# Substitutions in an antibody Fv against a fly Toll receptor

The target was the TIR domain of Toll-like receptor 7 from Drosophila melanogaster.

Target sequence: KLYDAVLLHSAKDSEFVCQHLAAQLETGRPPLRVCLQHRDLAHDATHYQLLEATRVSRRVVILLTRNFLQTEWARCELRRSVHDALRGRPQKLVIIEEPEVAFEAESDIELLPYLKTSAVHRIRRSDRHFWEKLRYAL

Starting Fv: VH: QVQLVQSGAEVKKPGSSVKVSCKVSGGTFSKYIINWVRQAPGQGLEWMGRILLVNGRTNYAQKFQGRVTITADESTSTAYMELSSLRSEDTAVYYCARLSIKTKDAIWGQGTMVTVSS VL: DIQMTQSPSSLSASVGDRVTITCQASQDINNWLNWYQHKPGKAPNLLISDASTLQTGVPSRFSGSGSGTHFTFTISSLQPEDIATYYCQHYDGYTGVTFGQGTKLEIK

A model of the two together, with the target as the first chain:
Amino acid sequence: KLYDAVLLHSAKDSEFVCQHLAAQLETGRPPLRVCLQHRDLAHDATHYQLLEATRVSRRVVILLTRNFLQTEWARCELRRSVHDALRGRPQKLVIIEEPEVAFEAESDIELLPYLKTSAVHRIRRSDRHFWEKLRYAL
Amino acid sequence: QVQLVQSGAEVKKPGSSVKVSCKVSGGTFSKYIINWVRQAPGQGLEWMGRILLVNGRTNYAQKFQGRVTITADESTSTAYMELSSLRSEDTAVYYCARLSIKTKDAIWGQGTMVTVSS
Amino acid sequence: DIQMTQSPSSLSASVGDRVTITCQASQDINNWLNWYQHKPGKAPNLLISDASTLQTGVPSRFSGSGSGTHFTFTISSLQPEDIATYYCQHYDGYTGVTFGQGTKLEIK
């Protein structure tokens, strides 16, 4: 696999993703190879481009924020790519949850199957062991 | 447009139960989270709990845990709040509300007055 | 879990006055705080979401600010129709919803 993880996130969360999340993963021990949606893929990546990124990655990581639900998850192309990448492989998905959206995200009929299954790692961003749990899931 | 219409006022005796209904019209029923909030005379707003309509998952305020039951019936697009072991201090106006982070709106029912007296 | 402490509990002001209401959270809640207006006999009305975002149709004299643990709500020039009780409200996907105690605003 070319990447240990592809990180799907809202462009509005790019500062957190680049400066904190990716920085910790890429410089930690061991360093991880991370594909960031808005750093490493074309602007408005198509279904094919997103699916290819997931194919060459060990894990698909979603940063689940209000921004993500309002922007990226509203895109048919992204939803289709995620469903296609995870068909028969739900364990490939890791979800980083912001407390703000944790309850409401379960009302989304396309996210709900992933949020309900024990095969998917759901990690609260507010968890005091966040980095340990994230590295374990990757 | 989404509307929430509640059942009518009720007068109850201490020790009994009340079940208030909240009919949701408009939009897609399964997309909603219905919250229940009450206000006793001279008091502030008090959150009681919520239900995720797609699967019936509930979350209750600690104060009401054990006395409140929130349910939903998809076939009638109606959410319910049942409060048991009523006391005089449960006299209040009870509201259902659709509060959504995703759509950035708040839609409230008209309120249901519940009076608990001997 | 999270406690929301609102100040003052009541307030008298004249038409045209600047009114400020504060809300303190017992722990850091980012900007996950709303402000509501509630008039007797009516349902609560959402004025401000996410600490500072004015809702559609709400007059510009209303504003909010703050993050973390300290939040303020301001009416820049009080109007007669602004008489109500105002509430801050925290929301959270794990613990639910918490309202402040309320601030009853009266004329003079």

All structures and binding outcomes here were computed, and none was backed by an affinity measurement. Residues are numbered sequentially along each chain, not by an antibody scheme, and binder residues carry a VH or VL label.

The site was largely helical, centered on target residues Glu97 to Leu112, and rich in acidic side chains. In the starting model, VH CDR1 and CDR2 surrounded target Phe103, while VH CDR3 hydrogen-bonded to target Glu104 and Gln70. VL covered the region around target Pro99, and VL Asp50 formed a salt bridge with target Arg66.

## VH Ser100Arg

The first variant put a long, positive arginine in place of VH Ser100, a CDR3 residue hydrogen-bonded to target Glu104.

Predicted affinity fell, and the starting design remained the current lead. The variant could not be placed reliably on the target. Arginine often pairs with glutamate, but this spot may have suited only a short side chain.

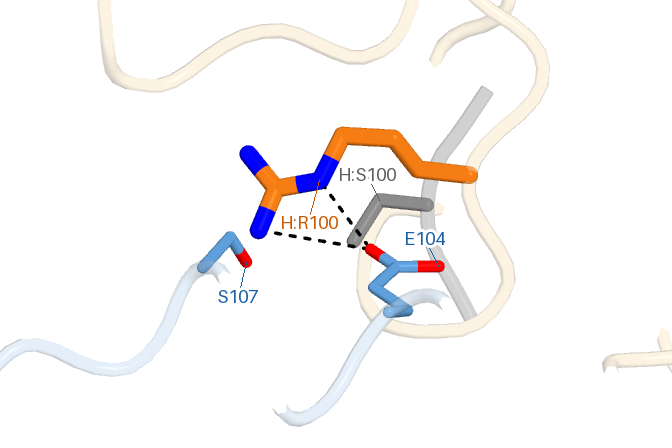
VH Ser100Arg near target Glu104 and Ser107, with the old side chain gray, the new one orange and target residues blue. Each close-up shows one of several predicted models, with close polar atoms joined by dashes; some don't hold up in repeat predictions, and the text doesn't count them.

## VH Lys104Arg

Farther along CDR3, VH Lys104 sat close to another positive residue, target Arg66. Substituting arginine kept the charge but changed its shape.

The substitution was computed to be favorable and entered the current lead. The like charges remained close, but VH Arg104 now packed against target Arg66, while VH Val54 lost a contact with target Leu112. Flat guanidinium groups can stack despite their charge, which may explain the gain.

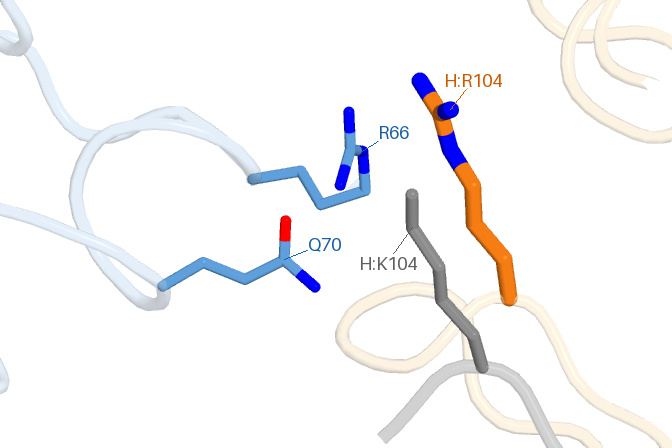
VH Lys104Arg with target Arg66 and Gln70.

## VH Arg57Lys/Lys102Ile

In CDR2, VH Arg57 lay against target Phe103 and formed a salt bridge with target Glu106. In CDR3, VH Lys102 touched target Leu69 and made backbone hydrogen bonds to target Gln70 and Glu104. They became lysine and isoleucine, respectively.

Predicted affinity rose, and both were carried forward. VH Lys57 kept the salt bridge and the ring contact. VH Ile102 preserved its predecessor's contacts and added packing against target Glu104. A branched hydrophobic group may have filled that space better, though neither substitution was tested alone.

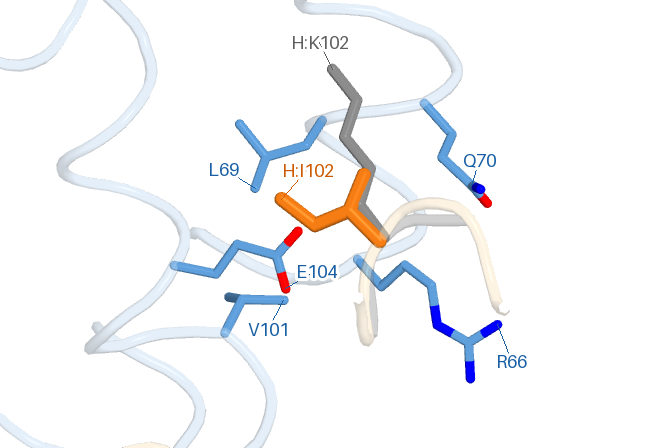
VH Lys102Ile with target Arg66, Leu69, Gln70, Val101 and Glu104.

## VH Lys57Ile/VL Tyr94Lys

Isoleucine replaced VH Lys57, the partner of target Phe103 and Glu106. Lysine replaced VL Tyr94, a CDR3 residue that hydrogen-bonded to target Glu97 and rested against target Pro99, Ala102 and Arg124.

The predicted effect was strongly negative, and neither was kept. No dependable bound model emerged. Giving up a salt bridge and a well-packed ring was a plausible cause, but their shares could not be separated.

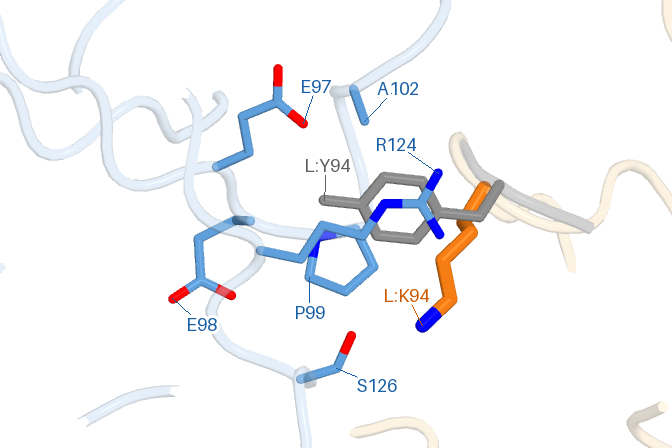
VL Tyr94Lys laid onto the earlier design's pose, near target Glu97, Pro99, Ala102 and Arg124.

## VH Lys57Ile/VL Tyr94Asn

This variant repeated the isoleucine at the salt-bridging VH position and gave VL Tyr94's place beside target Glu97 and Pro99 to a small, neutral asparagine.

Predicted affinity fell steeply, leaving the current lead unchanged, and the binding geometry was uncertain. Asparagine can hydrogen-bond but lacks tyrosine's reach and surface. The shared VH substitution could also have accounted for both losses.

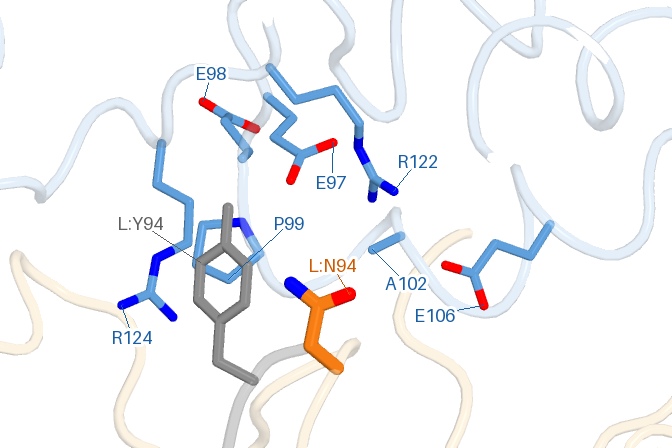
VL Tyr94Asn among target residues including Glu97, Pro99, Ala102 and Arg124.

## VL Gly93Arg

VL Gly93, in CDR3, made a backbone-to-backbone hydrogen bond with target Pro99. Arginine added a large side chain where there had been none.

This was computed to be highly unfavorable and was dropped. Its contacts could not be established, but the close approach of the two backbones may have depended on glycine's small size or flexibility.

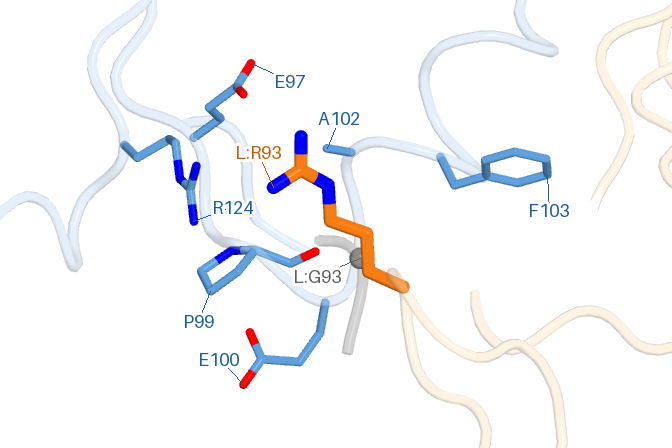
VL Gly93Arg near target Pro99, Glu100, Ala102 and Phe103.

## VH Arg104Tyr/VL Gly93Met

Tyrosine replaced VH Arg104, which lay against target Arg66, and methionine replaced VL Gly93, the backbone partner of target Pro99.

A large fall in predicted affinity ruled the pair out, and the model settled on no trustworthy arrangement. An uncharged side chain at VL 93 had now accompanied a loss too, consistent with a need for glycine, although the tyrosine may have contributed.

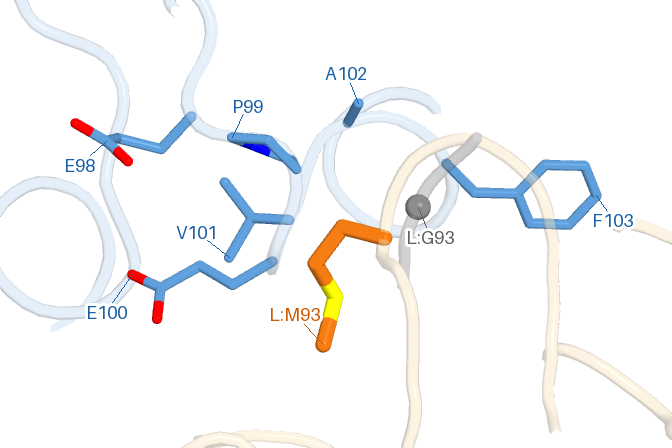
VL Gly93Met laid onto the earlier design's pose, beside target residues Glu98 through Phe103.

## VH Val54Leu

In the current lead's model, CDR2 residue VH Val54 was again touching target Leu112. Leucine lengthened it by one carbon.

The predicted effect was positive, making this variant the current lead. VH Leu54 contacted target Ser107 as well as Leu112, so the extra reach probably improved packing along the helical surface.

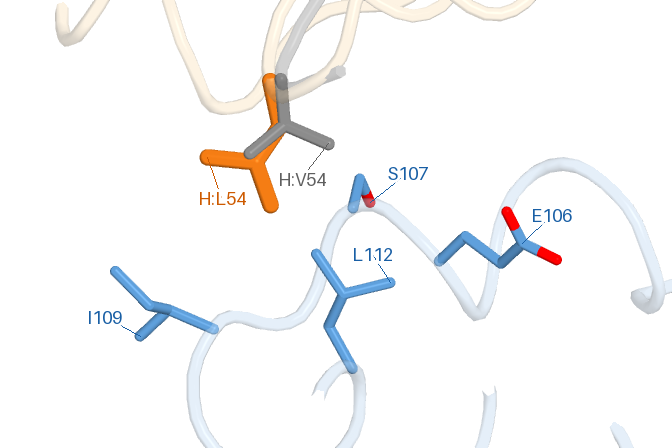
VH Val54Leu with target Glu106, Ser107, Ile109 and Leu112.

## VH Ile33Val/VL Tyr91Thr

Two side chains shrank here. VH Ile33, in CDR1, packed against target Phe103 and Glu104, and VL Tyr91, in CDR3, hydrogen-bonded to target Arg66.

Together the substitutions were computed to be favorable, and both stayed. VH Val33 kept the same partners, whereas VL Thr91 lost the hydrogen bond and only grazed target Glu100. These contacts did not explain the improvement.

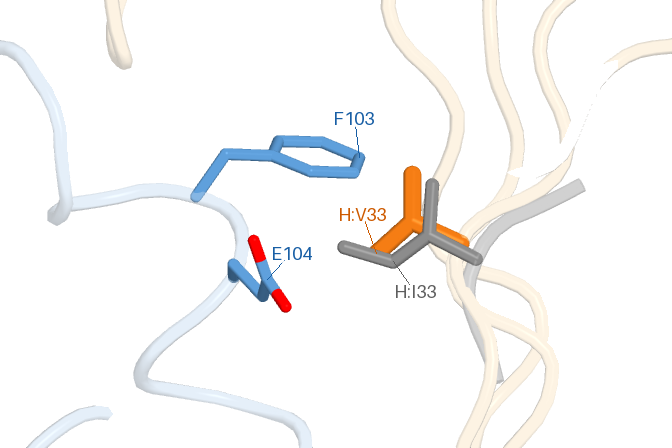
VH Ile33Val with target Phe103 and Glu104.

## VH Tyr32Phe/Arg104Ile

VH Tyr32, a CDR1 residue with no persistent target contact, lost its hydroxyl. VH Arg104, still against the like-charged target Arg66, became isoleucine.

Predicted affinity rose, and the current lead took on both. VH Phe32 likewise made no consistent contact, while VH Ile104 packed against target Arg66 without the competing charge. Relief of repulsion was a likely reason, though an indirect contribution from the phenylalanine could not be excluded.

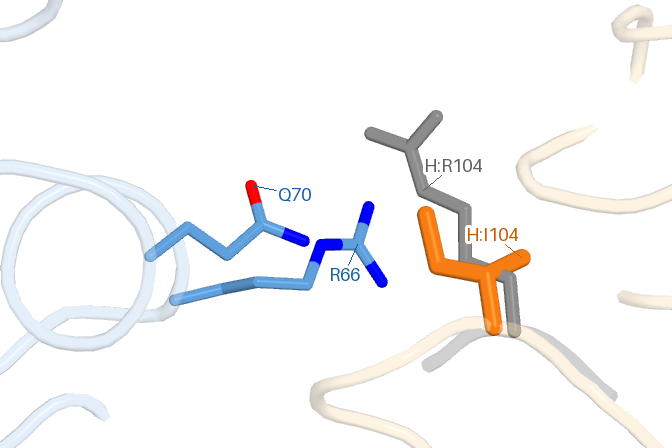
VH Arg104Ile with target Arg66 and Gln70.

## VH Leu52Ile

CDR2 residue VH Leu52 nestled against target Phe103, Glu106 and Ser107. Isoleucine kept its size but moved the branch closer to the backbone.

The predicted effect was sharply negative, so leucine stayed. With no reliable complex to inspect, a poorer shape match was only an inference, but hydrophobicity alone seemed insufficient here.

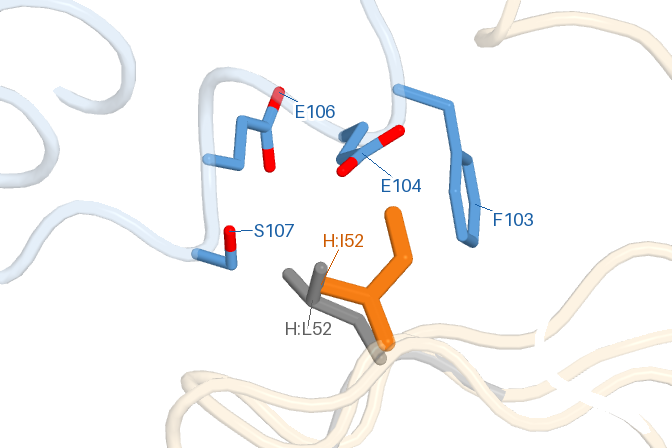
VH Leu52Ile laid onto the earlier design's pose, with target Phe103, Glu104, Glu106 and Ser107.

## VH Ile104Met/VL Tyr94Thr

A flexible methionine replaced VH Ile104 beside target Arg66. Threonine replaced VL Tyr94, which touched target Glu97, Pro99, Ala102 and Arg124.

The pair was computed to be very unfavorable and was discarded, its placement unresolved. Every variant lacking VL Tyr94 had fared badly, which pointed to the ring's importance, but each had also carried a second substitution.

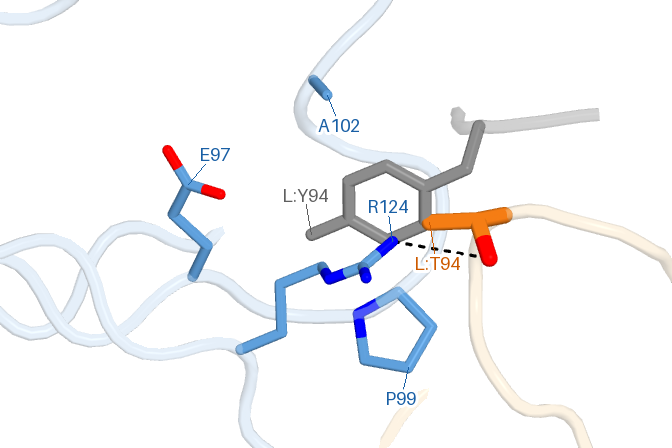
VL Tyr94Thr with target Glu97, Pro99, Ala102 and Arg124.

## VH Ile102Thr

By now VH Ile102 packed against target Leu69, Val101 and Glu104, alongside its backbone hydrogen bonds. Threonine kept the branching but was smaller and polar.

Predicted affinity fell far below that of the current lead, which was retained. The new contacts were uncertain. Both lysine and isoleucine offered more nonpolar surface than threonine, and the hydrophobic target neighbors probably rewarded it.

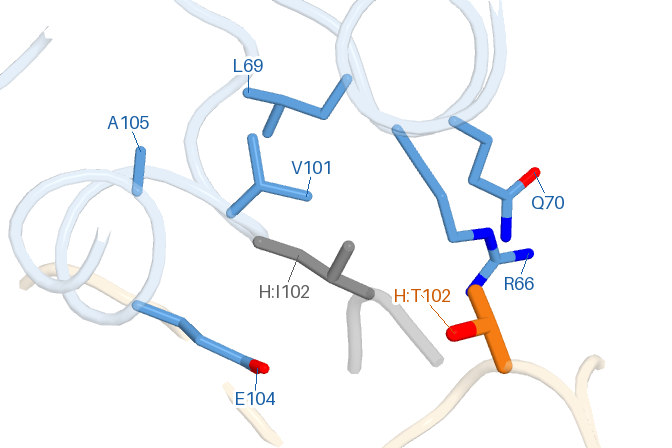
VH Ile102Thr laid onto the earlier design's pose, near target Leu69, Gln70, Val101 and Glu104.

## VH Leu52Ala/Ser100Arg

Alanine truncated VH Leu52, the neighbor of target Phe103, Glu106 and Ser107, while arginine replaced VH Ser100, the hydrogen-bond partner of target Glu104.

The predicted effect was large and negative, and neither was adopted. VH Ala52 reached only target Phe103, and VH Arg100 found no lasting partner. VH Asn55 gained a hydrogen bond to target Glu106 and a contact with target Leu112, but VH Ile101 lost its packing against target Val101. The lost contacts apparently outweighed the new ones.

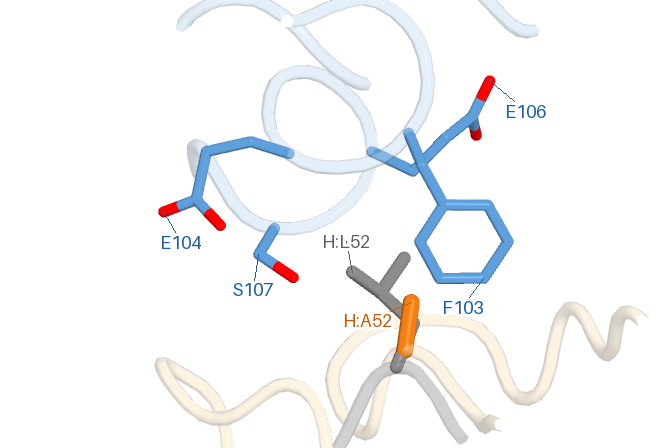
VH Leu52Ala with target Phe103, Glu104, Glu106 and Ser107.

## The final design and what the target wants

The best design was the one reached with VH Tyr32Phe/Arg104Ile. In all, it carried VH Tyr32Phe/Ile33Val/Val54Leu/Arg57Lys/Lys102Ile/Lys104Ile and VL Tyr91Thr. Its interface was modelled with confidence, and its predicted affinity was far above the start.

Final Fv: VH: QVQLVQSGAEVKKPGSSVKVSCKVSGGTFSKFVINWVRQAPGQGLEWMGRILLLNGKTNYAQKFQGRVTITADESTSTAYMELSSLRSEDTAVYYCARLSIITIDAIWGQGTMVTVSS VL: DIQMTQSPSSLSASVGDRVTITCQASQDINNWLNWYQHKPGKAPNLLISDASTLQTGVPSRFSGSGSGTHFTFTISSLQPEDIATYYCQHTDGYTGVTFGQGTKLEIK

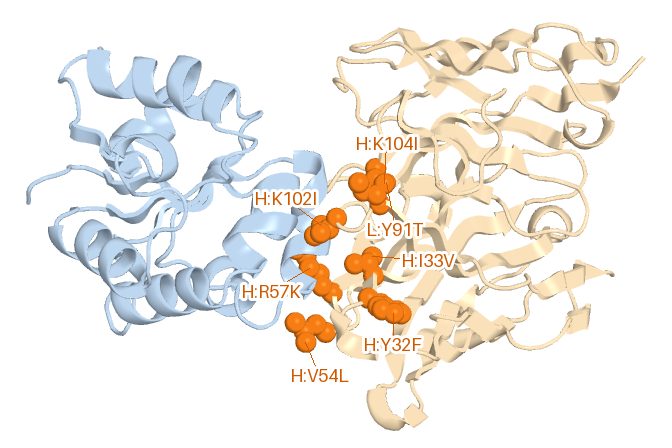
The final complex, with the target pale blue, the binder pale orange and side chains that differ from the start as orange spheres.

The predictions favored close packing around target Phe103, supplied by VH Val33, Arg50, Leu52, Lys57 and Asn59, with a positive residue at VH 57 facing target Glu106. They also favored aliphatic side chains nearby: leucine at VH 54 reaching target Ser107, Ile109 and Leu112, isoleucine at VH 102 against target Leu69 and Val101, and probably uncharged isoleucine at VH 104 beside target Arg66.

The favored designs kept their polar anchors. VH Ser100 and backbone hydrogen bonds at VH 101 and 102 held target Glu104, VL Trp32 bonded to target Glu100, and VL Asp50 paired with target Arg66. VL Gly93 and Tyr94 covered target Pro99 and its surroundings.

The predictions argued against arginine at VH 100, bulk at VL 93, reshaping VH Leu52 and a small polar residue at VH 102. Less directly, they argued against losing VL Tyr94 or the charge at VH 57. Although the site was acidic, no variant that added positive charge improved predicted binding, and side-chain fit appeared to be the better guide.